How does a binder grip a surface where greasy and charged groups sit side by side? This site on enterobactin synthase component D, from Methylovirgula sp. 4M-Z18, mixes aromatic rings with glutamates and lysines. Our nanobody has to cover nonpolar surface without stranding charges away from water. All structures and binding effects here are model predictions, and experiments might show something different.

Target sequence: MLSDQADKQLDLGILFPPQVEVAVRRGAAAGELYPEEAALCGRFAPKRLREFAMGRLAARQVLARMGIEHFPLLKRPDETALWPEGITGSITHTDGICLVAAARAPIAALGIDAEIVSHVTAELWQQIFTQREAALLHRLSARQRQRHAAAIFSAKEAFYKCQYVLTGEWLEFEDIEVAVTEENEAFLRFAVRPQRTLTLQQHFAPLWHGRAAFPAEDLVVTGVVLSRTL

Starting nanobody: QVQLQESGGGLVQAGGSLRLSCAASGSDSDINAKGWYRQAPGKEREFVAGILLSGSTRYADSVKGRFTISRDNDTVYLQMNSLKPEDTAVYYCAAWSHPLGPLRGYYDYWGQGTQVTVSS

Predicted structure:
Amino acid sequence: MLSDQADKQLDLGILFPPQVEVAVRRGAAAGELYPEEAALCGRFAPKRLREFAMGRLAARQVLARMGIEHFPLLKRPDETALWPEGITGSITHTDGICLVAAARAPIAALGIDAEIVSHVTAELWQQIFTQREAALLHRLSARQRQRHAAAIFSAKEAFYKCQYVLTGEWLEFEDIEVAVTEENEAFLRFAVRPQRTLTLQQHFAPLWHGRAAFPAEDLVVTGVVLSRTL
Amino acid sequence: QVQLQESGGGLVQAGGSLRLSCAASGSDSDINAKGWYRQAPGKEREFVAGILLSGSTRYADSVKGRFTISRDNDTVYLQMNSLKPEDTAVYYCAAWSHPLGPLRGYYDYWGQGTQVTVSS
């Protein structure tokens, strides 16, 4: 279960290369938004408004570290965040916290996702996992099975957000497969394998990797990054 | 909370058309996609059509070229042309936060369903 003290101990540096800025935020007041950001919230219920404000304040924090001040983070027509020119970013939230990651070139795109491990229940497996993923999960202890299932689900979410920035392509869960390539108590490394030809392959060879961390027992956070070779 | 209400179902002869509507109420959602699923008697619920906030659409192979999904604000429409008896089913509107598709019991919302019956 997430607590205020668990949030203060989140170490997300392992998820991304050093040039990616990451911020975590638990609270925000709507009055802290820039006027242009506040204008986007006219129909939001209180919970949605708090989540939106947390995301925008966390984005402000990462942008400030990148030397960008006073940048209202608006939306594109497809409802994705409108980052400054030359910057790519991703926002995720789960009950009580918000996470933002952003970077400049040569990072072309990134995705971050957070999930409550206990919410990824066995009834969801048919919808999320390939036959191979499910078979591998069944070989794990019950303890590790739930952690890996949540990590693979979150990895698919993070990958989707990462590739969507570049392609706009709609993917299904079965279009990609996640293979864990390294594991210890604190984190997983994984590879993402296409199960059909994806539009992303026009831009990047299918050597796609990411990392998952478990900053609290019931929380997984995943990151996926795509960089152009300089 | 998001509440979804379908309308426009009914009885139609093969070759005919129907237009389904799905009205959403509630403003507290991170909905990224809306769409239609259907369930024929004795069969599992299957995807029919979906639309992202971006406007990007997807169709099941069985309805491609005959059905069109569209959106006007919070209302999603399914125009069903050239209907066949095998299109007979209960049609469900769905809304979900994750574009990869709705996950039952995990950030998704469903309507009550509307019956479409296509007679020979």

Numbering runs sequentially along each chain, without an antibody scheme. Swapped residues always belong to the binder, and the partners they touch belong to the target.

## Mutant 1

Problem: Gly50 in CDR2 grazes target Trp170, while His98 in CDR3 hydrogen-bonds to Glu157 and rests against Phe173. What do Gly50Leu and His98Thr do?

Solution: They are predicted to destabilize the complex, so the starting design remains the best design so far. No reliable binding pose emerges to show which swap is responsible.

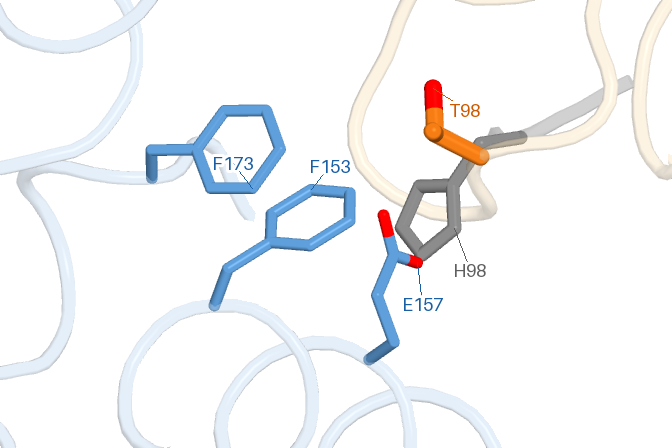
His98Thr beside target Phe153, Glu157 and Phe173, with the old side chain gray, the new one orange and target residues blue. Only one of the repeated predictions is pictured each time, with dashes for its possible hydrogen bonds; the discussion ignores those that don't recur across predictions.

## Mutant 2

Problem: Binder Leu52 and Trp96 both lie against target Trp170. How do Leu52Met and Trp96Ser fare?

Solution: The modelled interaction gets weaker, and both swaps are dropped. The geometry is uncertain, but trading a large ring for serine may remove useful nonpolar bulk.

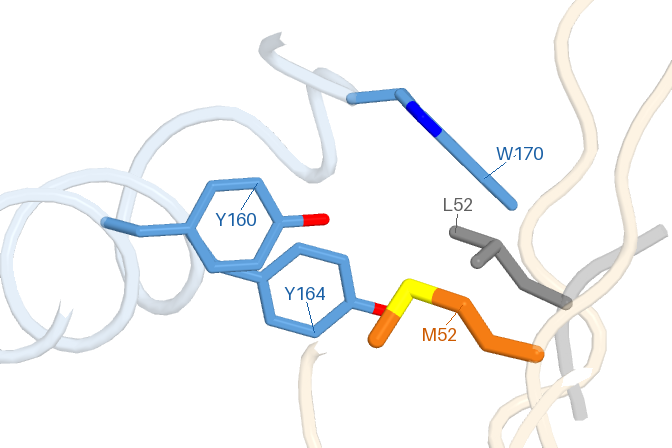
Leu52Met near target Tyr160, Tyr164 and Trp170.

## Mutant 3

Problem: Ser54 touches target Asp78 and hydrogen-bonds to Tyr164, and His98 bonds to Glu157. What follows from Ser54Met with His98Arg?

Solution: The predicted effect is negative. Arginine near a glutamate looks attractive on paper, but a salt bridge needs suitable geometry, and there is no dependable pose to show one.

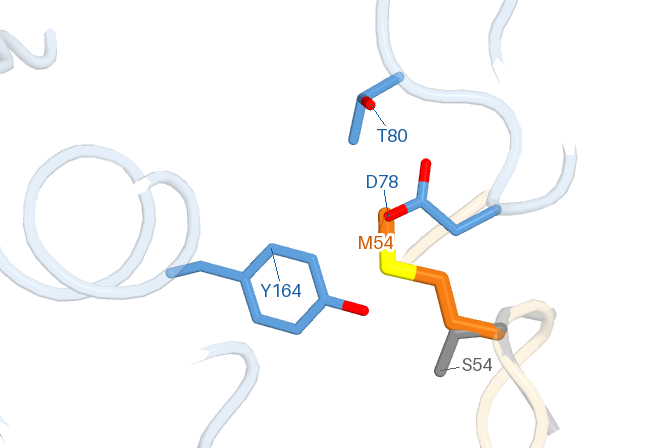
Ser54Met, overlaid on the earlier pose, with target Asp78, Thr80 and Tyr164.

## Mutant 4

Problem: Leu52 meets target Trp170, Ser54 meets Asp78 and Tyr164, and Gly101 brushes Phe173. Tyr106 hydrogen-bonds to Glu115 and leans on His119, Leu124 and Phe153. What about Leu52Met, Ser54His, Gly101Ile and Tyr106His?

Solution: The set is computed to be unfavorable. Histidine may cover tyrosine's patch less well, though four swaps and an unresolved pose leave the cause open.

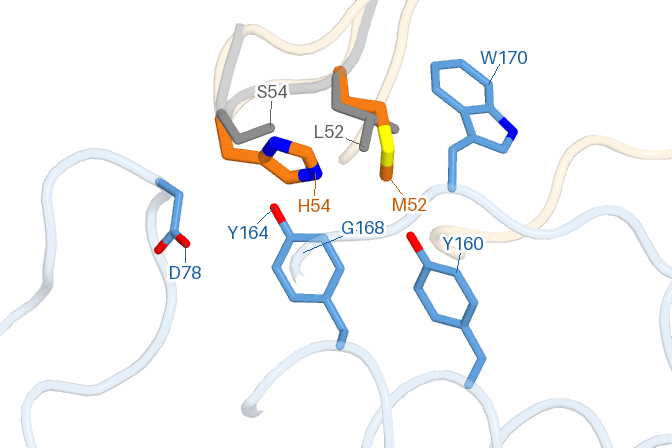
Ser54His and Leu52Met, overlaid on the earlier pose, near target Asp78, Tyr164 and Trp170.

## Mutant 5

Problem: Ser56 skims target Trp170, and Pro99 sits against Tyr160 with a backbone hydrogen bond to Trp170. His98 and Tyr106 bond to Glu157 and Glu115, respectively. Do Ser56Tyr, His98Tyr, Pro99Leu and Tyr106Ser help or hurt?

Solution: Together they are predicted to destabilize the complex. The new contacts cannot be assigned, but serine is probably too short to replace the binder's Tyr106 ring.

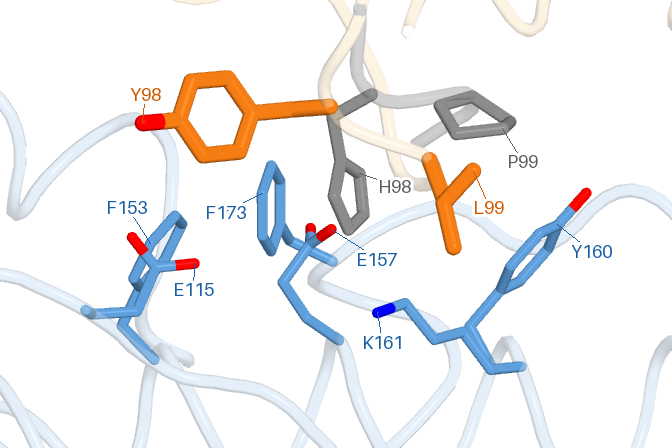
Pro99Leu and His98Tyr among target Phe153, Glu157, Tyr160 and Phe173.

## Mutant 6

Problem: Asp30 in CDR1 hydrogen-bonds to target His93 and lies near the like-charged Glu51. Gly50 and Leu52 border Trp170, and Pro99 touches Tyr160. What do Asp30Val, Gly50Phe, Leu52Trp and Pro99Gly bring?

Solution: The modelled interaction weakens, with no settled pose. Any relief of charge repulsion may be outweighed by two large rings crowding target Trp170, or by glycine loosening CDR3.

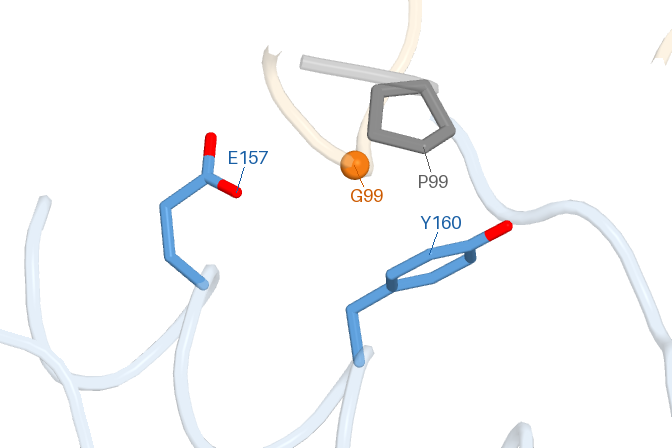
Pro99Gly beside target Glu157 and Tyr160.

## Mutant 7

Problem: His98 hydrogen-bonds to target Glu157, as Tyr106 does to Glu115. How does the complex respond to His98Pro and Tyr106Phe?

Solution: The pair is computed to be unfavorable. Placement is uncertain, but proline restricts the backbone and phenylalanine lacks a hydroxyl, and either could matter.

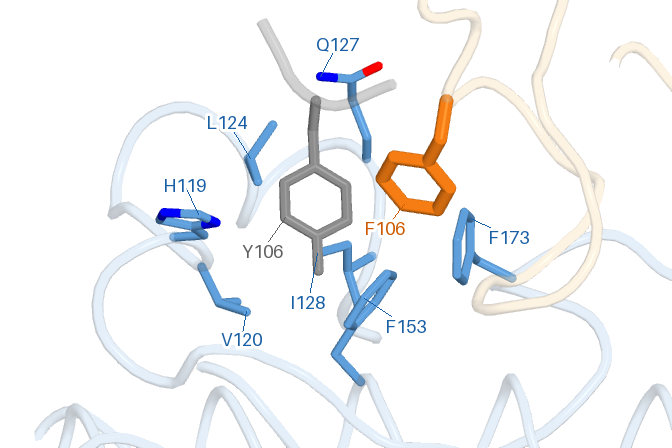
Tyr106Phe, overlaid on the earlier pose, near target His119, Leu124 and Phe153.

## Mutant 8

Problem: Ser29 just reaches target Arg48, while Leu100 nestles among Lys156, Tyr160, Leu171, Glu172 and Phe173. What happens with Ser29Leu and Leu100Val?

Solution: The predicted effect is negative. Valine is shorter and may underfill this pocket, although no trustworthy pose confirms that.

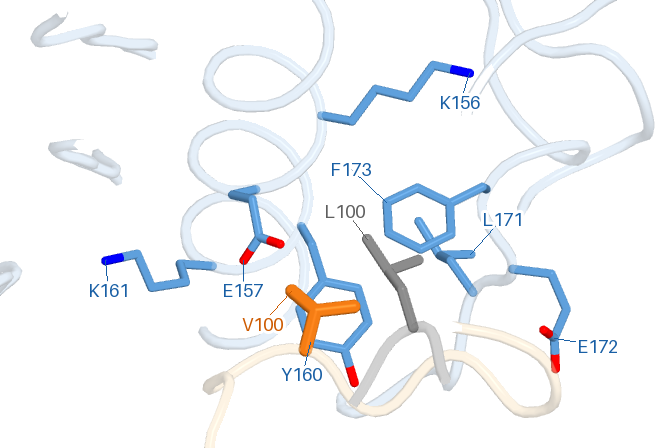
Leu100Val, overlaid on the earlier pose, among target Lys156, Tyr160, Leu171 and Phe173.

## Mutant 9

Problem: Leu53 rests on target Glu79, and Leu103 covers Gln127, Ile128, Phe153 and Phe173. Where do Leu53Phe and Leu103Lys lead?

Solution: The modelled interaction gets weaker. The contacts are unresolved, but lysine would probably pay a price for shedding water against so nonpolar a patch.

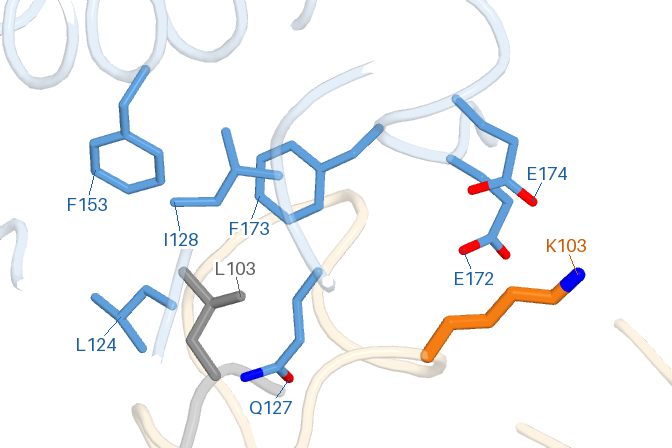
Leu103Lys, overlaid on the earlier pose, near target Gln127, Ile128, Phe153 and Phe173.

## Mutant 10

Problem: Ser54 hydrogen-bonds to target Tyr164, and Tyr106 to Glu115. What comes of Ser54Gln with Tyr106Phe?

Solution: This pairing is predicted to destabilize the complex. Both hydrogen bonds may be disturbed, an inference from chemistry since the pose is unreliable.

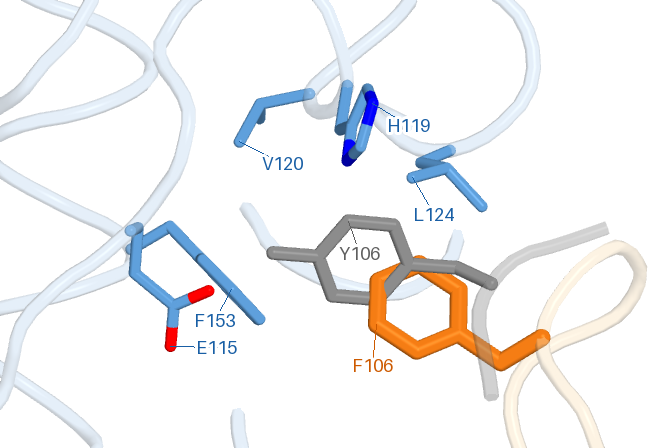
Tyr106Phe with target Glu115, His119, Leu124 and Phe153.

## Mutant 11

Problem: Leu52 presses on target Trp170, and Ser54 sits by Asp78 and Tyr164. How do Leu52Phe and Ser54Asn compare?

Solution: They are computed to be unfavorable, so the starting design is still the best design so far. Both add bulk that may fit poorly here, though no clear pose shows it.

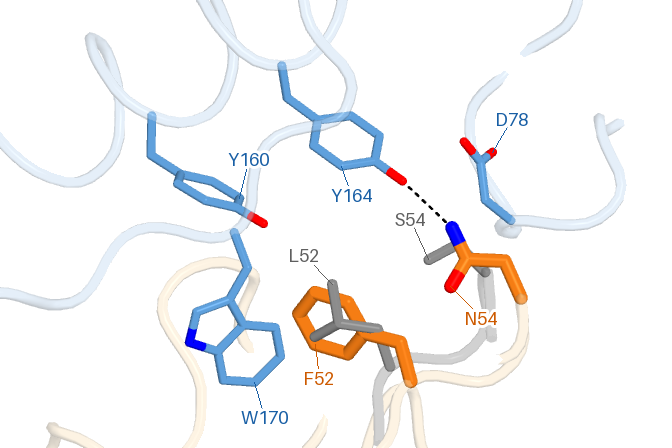
Leu52Phe and Ser54Asn near target Asp78, Tyr160, Tyr164 and Trp170.

## Mutant 12

Problem: Leu53 touches target Glu79, His98 bonds to Glu157, Pro99 contacts Tyr160 and Trp170, and Leu100 occupies the pocket by Phe173. What do Leu53Gly, His98Thr, Pro99Met and Leu100Met do?

Solution: The modelled interaction gets stronger, and all four swaps enter the best design so far. Thr98 lies against target Phe153, Glu157 and Phe173. The histidine's hydrogen bond is gone, but the backbones of Met99 and Met100 now both bond to Glu157. Met99 gives up the Trp170 bond and touches Tyr160 and Lys161, while Met100 keeps leucine's partners and adds Ile176.

Elsewhere, Gly53 only grazes the target and binder Arg58 loses its packing against Glu172. Binder Leu103 gains contact with Leu124, and binder Tyr107 bonds to His119.

Replacing proline frees a backbone NH, and methionine reaches farther than leucine, so the loop may seat better. No single swap can take the credit, and His98Thr also appears in the unfavorable Mutant 1.

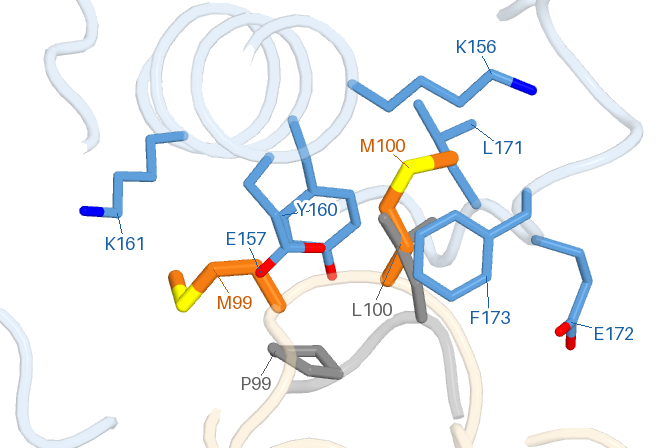
Leu100Met and Pro99Met among target Lys156, Glu157, Tyr160, Lys161 and Phe173.

## Mutant 13

Problem: Asp30 remains near target Glu51, and Tyr107 hydrogen-bonds to His119. What is the effect of Asp30Thr and Tyr107Arg?

Solution: Predicted binding is essentially unchanged, and neither swap is kept. Thr30 has no steady partner, and Arg107 only brushes target Thr94 and Glu115. Losing a repulsion may offset losing a hydrogen bond, or neither may matter much.

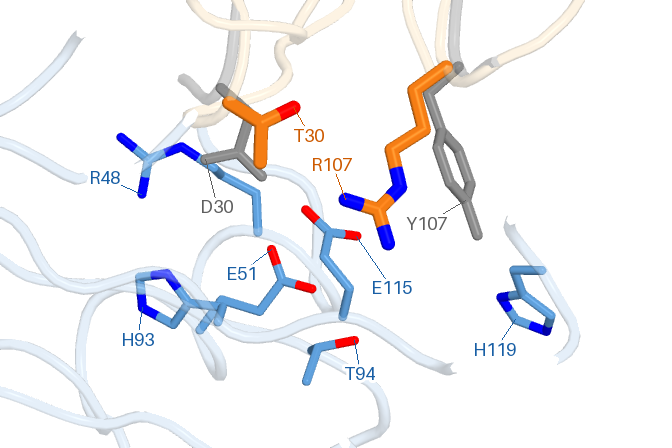
Asp30Thr and Tyr107Arg with target Glu51, Thr94, Glu115 and His119.

## Mutant 14

Problem: Gly50 and Ile51 lightly touch target Trp170, Met100 fills its pocket, and Arg104 bonds through its backbone to Gln127. What about Gly50Val, Ile51Arg, Met100Gln and Arg104Asn?

Solution: The predicted effect is strongly negative, and the set is discarded. Burying glutamine's polar amide in methionine's pocket is one plausible cost, but without a reliable pose the other swaps remain suspects.

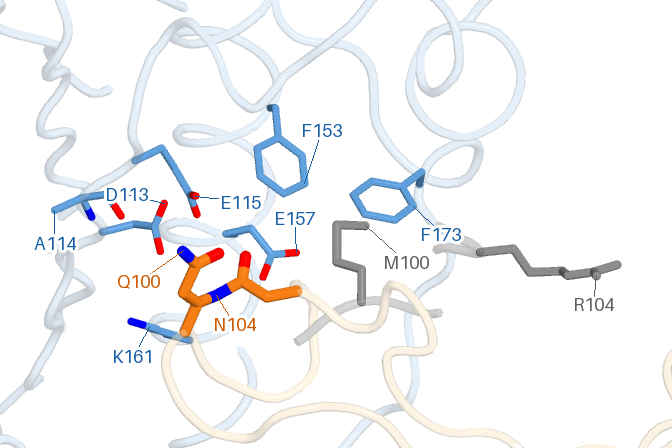
Met100Gln and Arg104Asn, overlaid on the earlier pose, near target Glu115, Phe153, Glu157 and Phe173.

## Mutant 15

Problem: Gly53 grazes target Pro77, Asp78 and Tyr164, and Trp96 leans on Trp170. How do Gly53Leu and Trp96Phe fare?

Solution: They are predicted to stabilize the complex, and both are carried forward. The restored Leu53 meets target Glu79 again, while Phe96 makes no lasting target contact. Binder Arg58 regains its packing against Glu172, and binder Tyr107 settles against His119. The recovered contacts may explain the gain, but the share due to Phe96 is unknown.

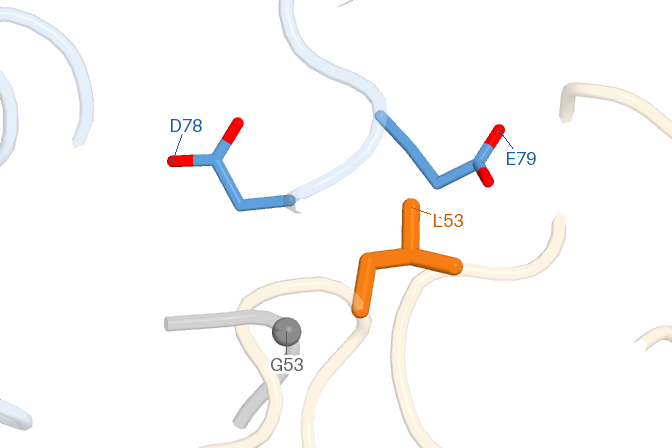
Gly53Leu beside target Asp78 and Glu79.

## Mutant 16

Problem: Leu52 lies against target Trp170, while Pro102 skims Gln127, Trp170 and Phe173. What follows from Leu52Pro and Pro102Leu?

Solution: The modelled interaction gets much weaker, and neither swap is kept. No pose is dependable, but adding a proline to CDR2 and removing one from CDR3 could reshape both loops.

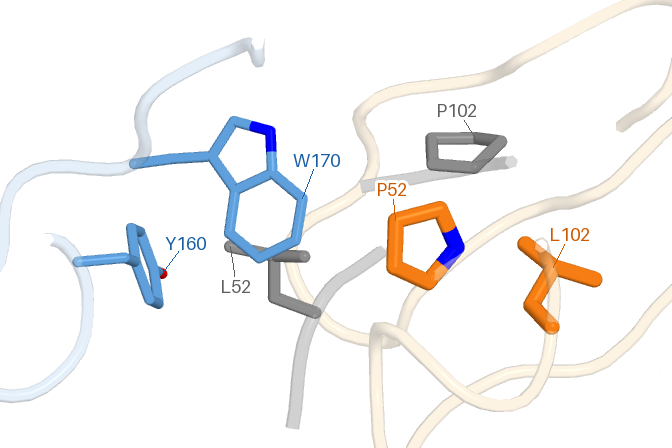
Leu52Pro and Pro102Leu near target Tyr160 and Trp170.

## Mutant 17

Problem: Gly50 scarcely reaches target Trp170, and the Arg104 backbone hydrogen-bonds to Gln127. What do Gly50Leu and Arg104Val do?

Solution: The pair is computed to be highly favorable and is kept. Leu50 now presses on target Trp170, as does binder Ser56, although binder Ser54 loses its bond to Tyr164. Val104 retains the backbone bond, which needs no particular side chain.

Fuller coverage of the tryptophan is a likely contributor. Yet Gly50Leu also appears in the unfavorable Mutant 1, so its value may depend on its neighbors, and Arg104Val may share the credit.

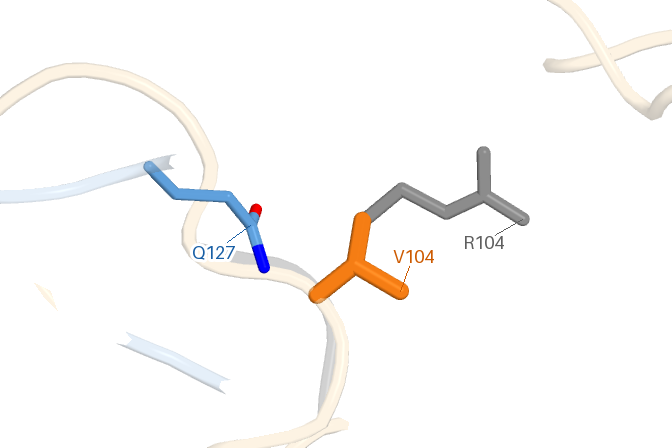
Arg104Val beside target Gln127.

## What the target asks for

Mutant 17 is the overall best, with a modelled interaction far stronger than the starting design's and a confidently predicted interface. It carries Gly50Leu, Trp96Phe, His98Thr, Pro99Met, Leu100Met and Arg104Val.

Final sequence: QVQLQESGGGLVQAGGSLRLSCAASGSDSDINAKGWYRQAPGKEREFVALILLSGSTRYADSVKGRFTISRDNDTVYLQMNSLKPEDTAVYYCAAFSTMMGPLVGYYDYWGQGTQVTVSS

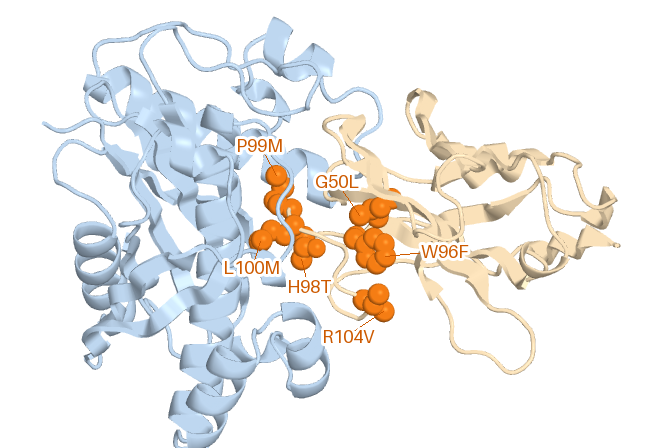
The whole final complex, with the target pale blue, the binder pale orange and side chains that differ from the start as orange spheres.

In CDR3, the predictions favor nonpolar packing combined with backbone hydrogen bonds. Binder Thr98, Met99 and Met100 work as a group around target Glu157, with a long, flexible, nonpolar side chain at position 100 reaching the pocket by Tyr160 and Phe173. Binder Leu103 supplies a greasy contact for Ile128 and Phe153, and binder Tyr106 offers both a ring for packing and a hydroxyl for Glu115.

In CDR2, they favor surrounding target Trp170 with Leu50, Leu52, Ser56 and Arg58, whose positive charge also pairs with Glu172. Binder Leu53 and a small Ser54 suit the target's Glu79 and Asp78.

The predictions disfavor mutants with a shorter or polar side chain at binder position 100, a charge at 103, a bulkier residue at 54, or a replacement for Leu52 or Tyr106. Because every mutant combines swaps, these preferences are inferred from combinations, and a swap that loses in one setting may deserve another try in a different one.